The starting design is a 73-residue helical minibinder that rests its second and third helices against an NADPH-dependent FMN reductase-like domain-containing protein from Lewinellaceae.

Target: MITVISGTNRKDSVTLAYAQHYVEALRAAGEGAQLLDLSEVSLAGLQREMYSPDTMDAAWRTLQETYILGAQKMVFISPEYNGSYPGVLKLFIDGISVNNYKQNFSGKIVALVGISSGRAGNLRGMDHLGDCLAHMGAWVLPNRTPVSLADQHLEDRILTDAPTVEELKKQIQQLITA

Starting design: MREFIEEIIERIDEIDEARALLAMYELYEDLAAAGYDNEYAQRLRRVTIRRMRRMAEAGGGSEEIRRLLRRLR

Co-folded model of the target and the binder:
């Protein structure tokens, strides 16, 4: 099972459109794939008591069990927010870290896709996120795929830009065989 | 009148886009064959065909695209 994470809580985001493409491309290649859309994650569990497995929010435990613990490979598709990845993504990582810490990311193969409306493709955000995941024991693919001007490559939320499709296809093939 | 180099670049871009549109339609076919003929797959098909028709109407596209469009009537 491969979990693709849309790393923003913005509804109907450009990031989500790319995550949907990634999931469907994995499925077309014969892989079991699922989508975790952070716009559907409640932040109500971010309380002073969140730092113990005994007090972890039940909805967050369910998300961890469904999308994180059983995934052998993961894809983080992250927009650029203030020169980095979004705070909601870090809060999610922190919120699940209190339970089954090593089983969350340790030993898992992880691919990173950077989404930017500008030219930089969220290179810095992918580096920050990559360092975080590597600290938690993940094996981050060297091919970190930046997507510049990401909103301009979509028609009706479908990715139509040939170079971008090919770069994602290359990363998908590397992820599958890793 | 355009320079020869500019015309070559435009033809390369058209070839690349035609190749990409065929790959997008193949993605749709693979999804449908695997049982994923859902709302996303239907949108993918619609967008891909619309872009193929746009390309063909502008005098572009490969013979493969034109053959595909005739089959999809």
């Amino acid at each position: 099972m491969i979990t693709v994470i849309s790393g923003t809580n913005r509804k109907d985001s450009v990031t989500l459109a790319y995550a949907q493409h990634y999931v469907e491309a994995l499925r077309a290649a014969g892989e079991g794939a699922q989508l975790l859309d952070l716009s559907e994650v409640s932040l109500a569990g971010l309380q002073r008591e969140m730092y113990s497995p005994d007090t972890m929010d039940a909805a967050w435990r369910t998300l961890q069990e469904t999308y994180i613990l059983g995934a052998q490979k993961m894809v983080f598709i992250s927009p650029e927010y203030n020169g980095s990845y979004p705070g909601v993504l870090k809060l999610f990582i922190d919120g699940i870290s209190v339970n089954n810490y090593k089983q969350n990311f340790s030993g898992k193969i992880v691919a990173l896709v950077g989404i930017s409306s500008g030219r930089a493709g969220n290179l810095r955000g992918m580096d920050h996120l990559g360092d975080c995941l590597a600290h938690m024991g993940a094996w981050v693919l060297p091919n970190r795929t930046p997507v510049s001007l990401a909103d301009q490559h979509l028609e009706d939320r479908i990715l139509t830009d040939a170079p971008t499709v090919e770069e994602l296809k290359k990363q998908i093939q590397q992820l599958i065989t890793a | 009148m355009r320079e020869f180099i500019e015309e070559i670049i435009e033809r390369i871009d058209e070839i690349d886009e035609a190749r990409a549109l065929l790959a997008m339609y193949e993605l749709y076919e693979d999804l449908a064959a695997a049982g994923y003929d859902n709302e996303y797959a239907q949108r993918l098909r619609r967008v891909t065909i619309r872009r193929m028709r746009r390309m063909a109407e502008a005098g572009g596209g490969s013979e493969e695209i034109r053959r595909l469009l005739r089959r999809l009537r």

Binder helix 2 and the loop after it lie against the target helix bearing E24, R27 and A28. Binder helix 3 follows a target loop, covering its I158 and offering arginines to its acidic E155 and D156. Below, residues belong to the binder unless marked as the target's.

However plausible, all structures and binding effects here are computed, not measured. Each design is made from, and compared with, the best so far, called the reference.

## Design 1

Problem: Do R51Y and R54H leave binding intact?

Solution: No, they impair predicted binding. Both arginines form salt bridges with target E155, and R51 also lies against target T160. The variant has no reliable pose, plausibly because tyrosine and mostly neutral histidine cannot replace the positive charges.

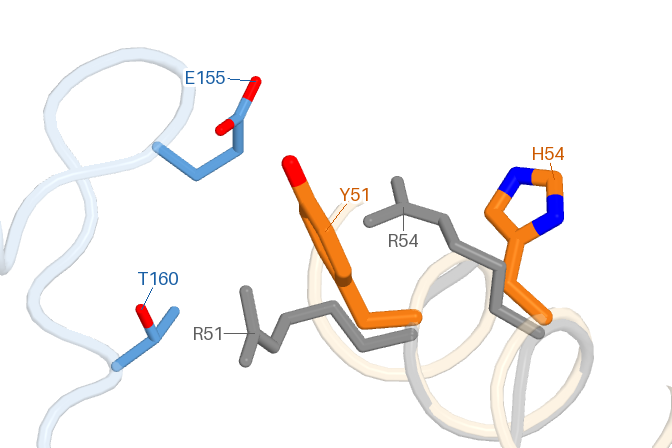
R51Y and R54H beside target E155 and T160, with old side chains gray, new ones orange and target residues blue. These views use one predicted model apiece and draw its polar contacts as dashes; the text goes by what most predictions agree on, which may be fewer bonds.

## Design 2

Problem: Consider R43W with R50D. Does the pair raise, lower or preserve binding?

Solution: It sharply lowers predicted binding. In the reference, R43 rests on target D156 and I158, while R50 pairs with target E155 and D156. The new contacts are uncertain, but aspartate at 50 would probably repel those acids.

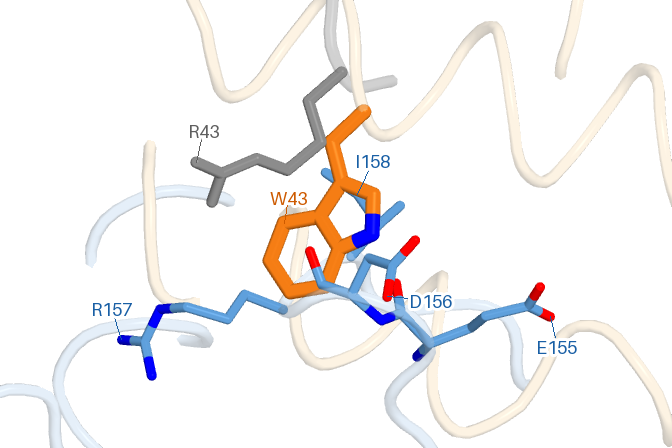
R43W overlaid on the reference pose, near target E155, D156, R157 and I158.

## Design 3

Problem: Comment on whether D30W, L31F, R43I and R50A together favour or disfavour binding.

Solution: They strongly disfavour it in the prediction, leaving no dependable pose. D30 and L31 originally touch target A28, where aromatic rings may be too bulky. The R50 salt bridges are also removed, so no single substitution can be blamed.

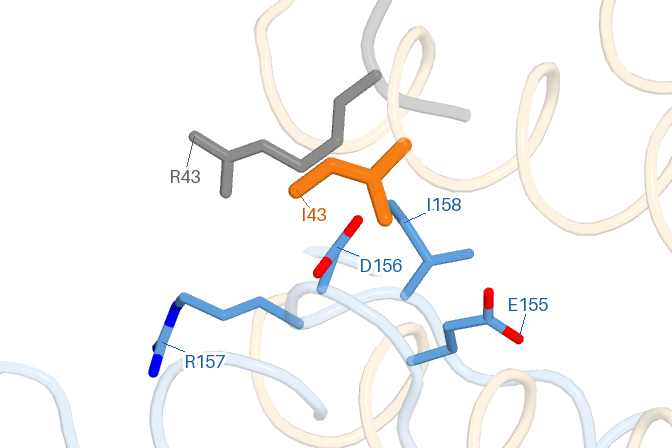
R43I overlaid on the reference pose, near target E155 through I158.

## Design 4

Problem: What is the net effect on binding of A20R, Y36M, Y40L and R50F?

Solution: A large predicted loss. In the reference, A20 meets target A162, Y36 meets target R27, and Y40 spans target Q20, H21, E24 and I158. The variant cannot be placed reliably. Losing the tyrosine rings and the R50 charge may both contribute.

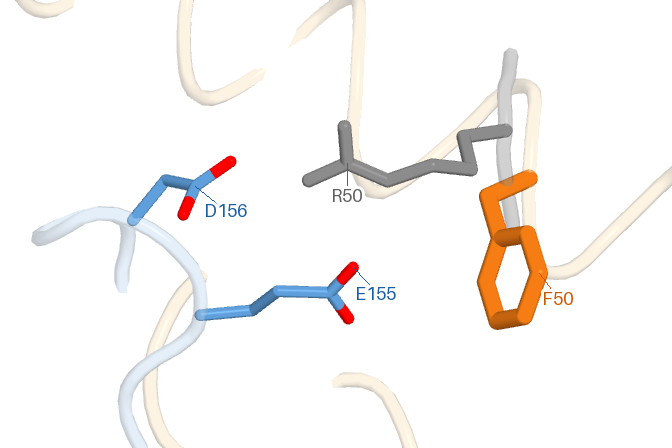
R50F overlaid on the reference pose, beside target E155 and D156.

## Design 5

Problem: Does N38A sacrifice binding strength?

Solution: Yes, predicted strength falls steeply, and the pose becomes uncertain. N38 only grazes target E24, which hardly explains so large an effect. Asparagine often steadies turns through hydrogen bonds, so it may shape the loop between binder helices 2 and 3.

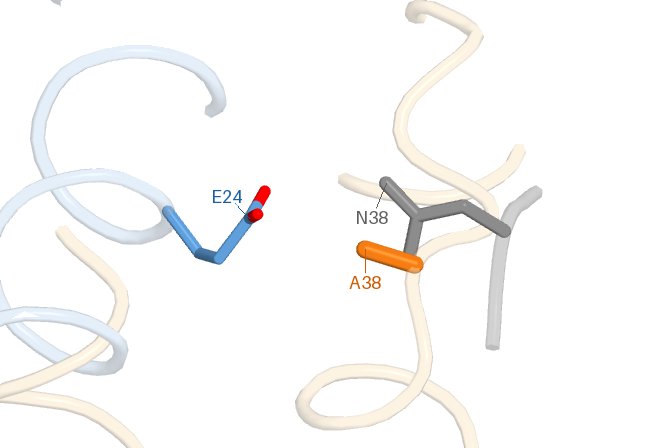
N38A overlaid on the reference pose, beside target E24.

## Design 6

Problem: Predict the consequence of D16E, L31F, R50E and R51I for target engagement.

Solution: Much weaker engagement is expected, with no settled pose. D16 originally just brushes target A162, and L31 fits against target E24 and A28. Charge is a likely culprit, since R50 and R51 both pair with target E155 and neither replacement can.

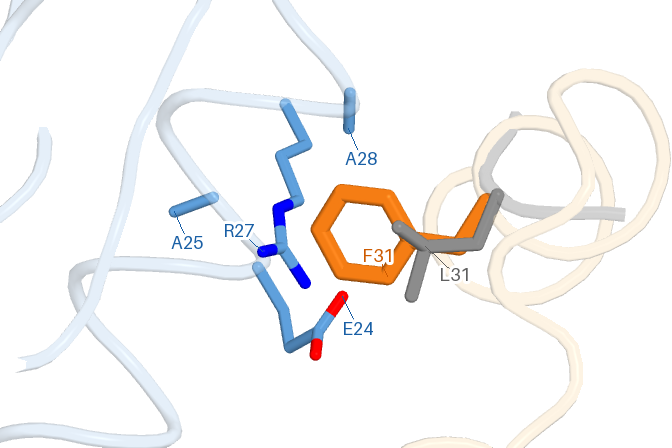
L31F overlaid on the reference pose, near target E24, A25, R27 and A28.

## Design 7

Problem: Does R50E alone leave binding intact?

Solution: No, it severely impairs predicted binding. Glutamate replaces the positive partner of target E155 and D156 with a like charge. No trustworthy pose emerges, and repulsion cannot be separated from simple loss of the salt bridges.

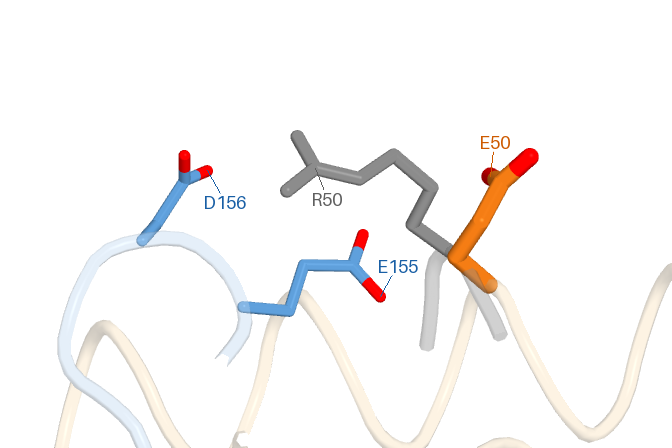
R50E overlaid on the reference pose, beside target E155 and D156.

## Design 8

Problem: Consider M52L. Does it raise, lower or preserve binding?

Solution: It greatly raises predicted binding, and this design becomes the reference. Neither side chain at this helix 3 position makes lasting contact with the target. Elsewhere, Y40 gains a hydrogen bond to target H21, and A20 leaves target A162. The benefit seems indirect, perhaps from leucine settling the binder's own packing.

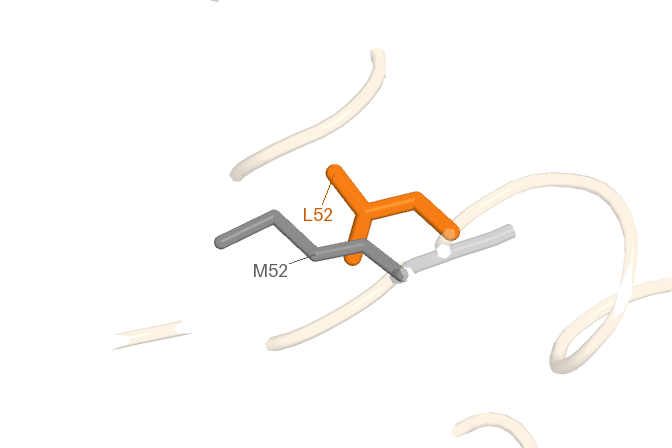
M52L, with no target residue close enough to draw.

## Design 9

Problem: Comment on whether L31H favours or disfavours binding.

Solution: It strongly disfavours modelled binding. Leucine gives helix 2 a nonpolar surface against target E24 and A28. Histidine's flat, polar ring probably fits this patch poorly, though the variant's placement is too uncertain to show how.

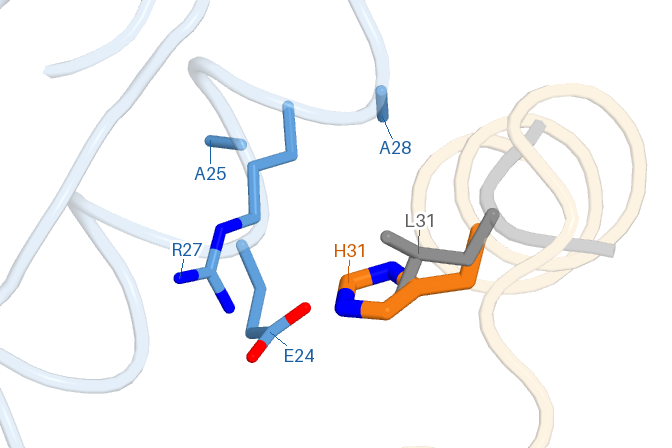
L31H near target E24, A25, R27 and A28.

## Design 10

Problem: What is the net effect on binding when the reference takes M1L, R2E, F4I and D30A?

Solution: A large computed loss, without a clear pose. Of the original residues, only D30 steadily touches the target, at its A28. Shortening that side chain may matter, or the N-terminal substitutions may disturb the fold.

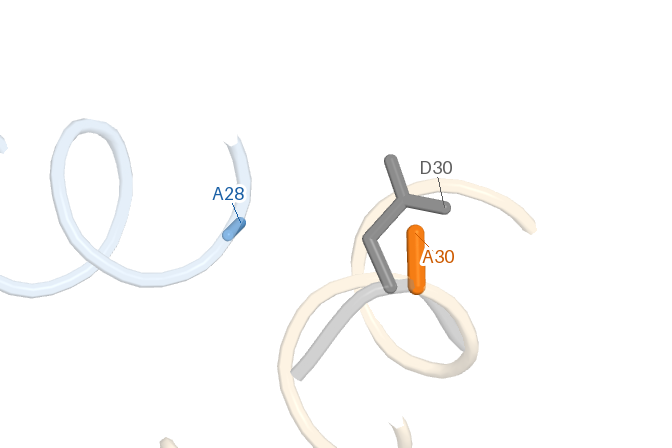
D30A overlaid on the reference pose, beside target A28.

## Design 11

Problem: Does R51S sacrifice binding strength?

Solution: Yes, much of the predicted strength is sacrificed. R51 lies along target E155 and T160 and forms a salt bridge with the former. Short, neutral serine probably supplies neither reach nor attraction, and no reliable pose is found.

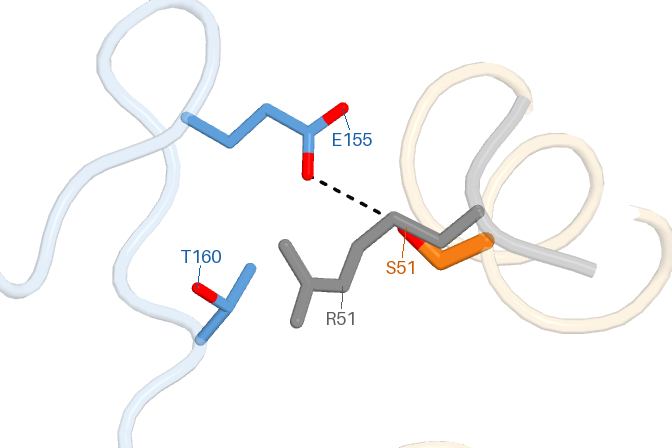
R51S beside target E155 and T160.

## Design 12

Problem: Predict the consequence of A34N, V47L, L68Q and R71F for target engagement.

Solution: Stronger engagement is predicted, and all four substitutions carry forward. Where A34 only skims target R27, N34 hydrogen-bonds to the backbone of target A28. L47 keeps valine's contacts with target E155 and I158 but not target D156. Positions 68 and 71, in helix 4, stay out of steady contact.

Meanwhile, L31 reaches target R27, and R51 trades packing against target E155 for a hydrogen bond to target T160. Y40 loses its bond to target H21, and L44 its contact with target I158. The new hydrogen bonds may help, but the credit belongs to the set.

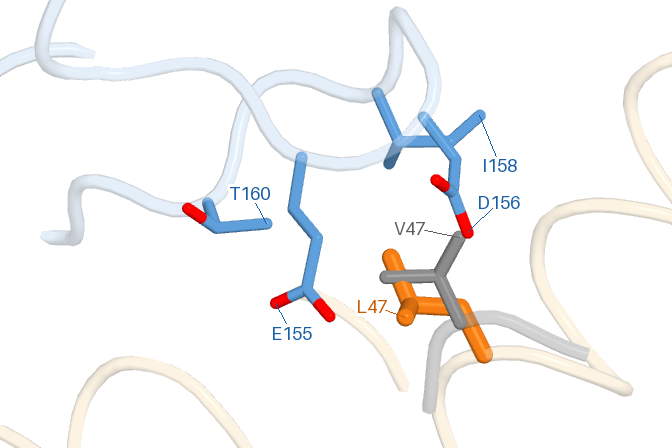
V47L near target E155, D156, I158 and T160.

## Design 13

Problem: Does A33Y leave binding intact?

Solution: No, predicted binding is badly impaired. A33 has no regular target partner and the variant's pose is unresolved, so contacts offer no explanation. A large ring near the end of helix 2 might displace neighbouring interface residues.

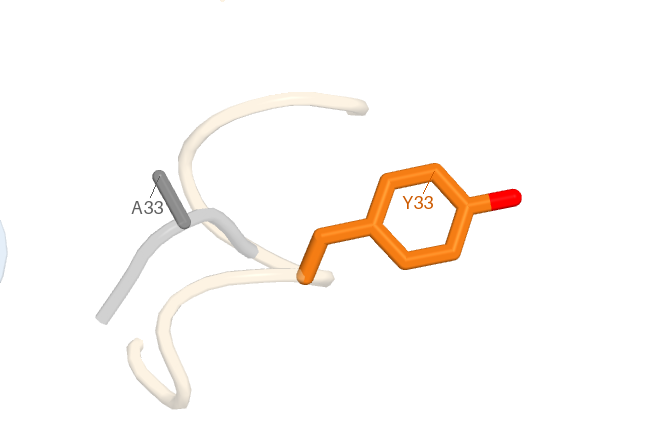
A33Y overlaid on the reference pose, with no target residue close enough to draw.

## Design 14

Problem: Consider L31I, Y36K, Y40N and L47W. Do they raise, lower or preserve binding?

Solution: They lower predicted binding greatly, leaving the pose in doubt. In the reference, L31 and Y36 rest against target R27, while Y40 and L47 cover target I158. Lysine may repel that arginine, asparagine lacks tyrosine's broad surface, and isoleucine and tryptophan alter the fit. Any of these could contribute.

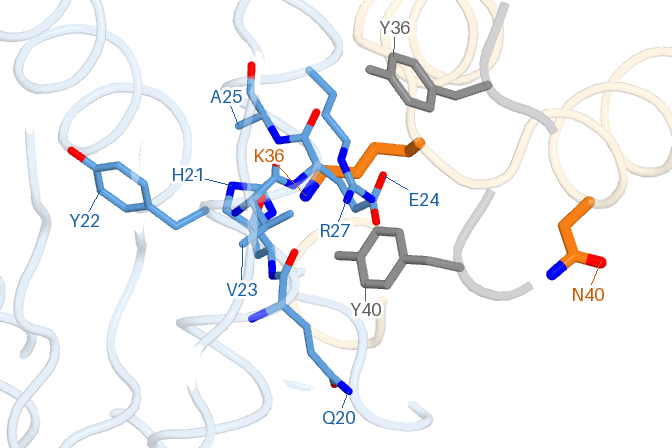
Y40N and Y36K overlaid on the reference pose, near target Q20, H21, E24 and R27.

## Design 15

Problem: Comment on whether E6R with M55Y favours or disfavours binding.

Solution: The pair favours predicted binding and joins the reference. Neither position consistently touches the target, before or after. Elsewhere, A23 gains contact with target A162, M24 reaches target I158, and R43 hydrogen-bonds to the backbone of target D156, while R51 stops packing against target T160. This suggests a subtle reseating, which cannot be assigned to either substitution.

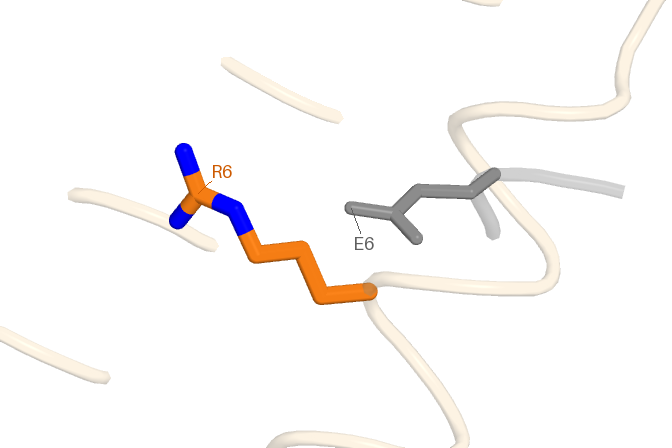
E6R, with the earlier binder overlaid on the variant's pose and no target residue close enough to draw.

## Design 16

Problem: What is the net effect on binding of L27I, L44I, R50H and R54S?

Solution: A large predicted loss. L27 sits against target A25, whereas I27 only brushes target H21, A28 and V165. I44 retains leucine's contact with target I158. H50 loses what is by now a glancing contact with target E155 and D156, and S54 gives up the salt bridge to target E155.

M24 also leaves target I158. A new hydrogen bond from N34 to the backbone of target R27 apparently cannot offset the lost charge and packing.

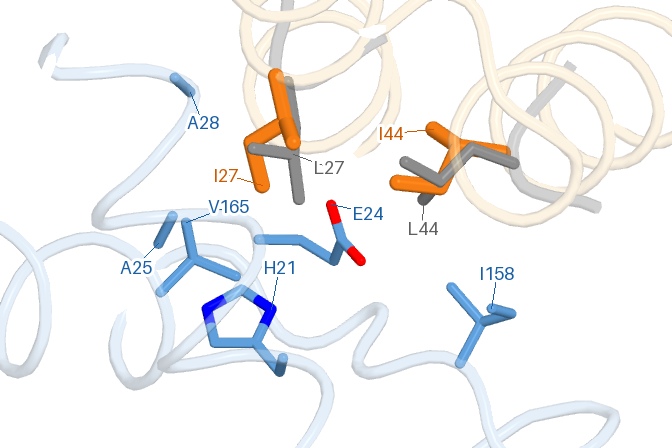
L27I and L44I near target H21, A25, A28, I158 and V165.

## What this target wants

The best design overall is design 15, predicted to bind far better than the start and modelled with a confident interface. It carries E6R, A34N, V47L, M52L, M55Y, L68Q and R71F.

Final design: MREFIREIIERIDEIDEARALLAMYELYEDLAANGYDNEYAQRLRRLTIRRLRRYAEAGGGSEEIRRQLRFLR

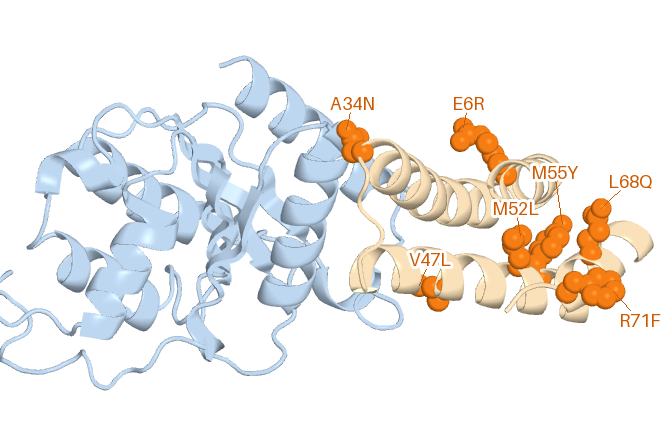
The final complex, with the target pale blue, the binder pale orange and side chains that differ from the start as orange spheres.

The predictions favour long, positive side chains facing the target's acidic loop. R51 and R54 form salt bridges with target E155, and R43 bonds to the backbone of target D156. Single substitutions argue against serine at 51 and glutamate at 50, although R50 makes only light contact in the final complex.

They also favour nonpolar cover for target I158, supplied by M24, Y40, L44 and L47, and leucines at 27 and 31 against the target helix, with Y36 on target R27. Among these residues, only L31 is tested alone. Asparagines suit the turn, where N34 bonds to the backbone of target A28 and N38 to target E24.

The predictions discourage histidine at 31, tyrosine at 33, alanine at 38, and stripping positive charge from helix 3. Positions outside the interface count too: leucine at 52 gives the largest predicted gain without any steady target contact.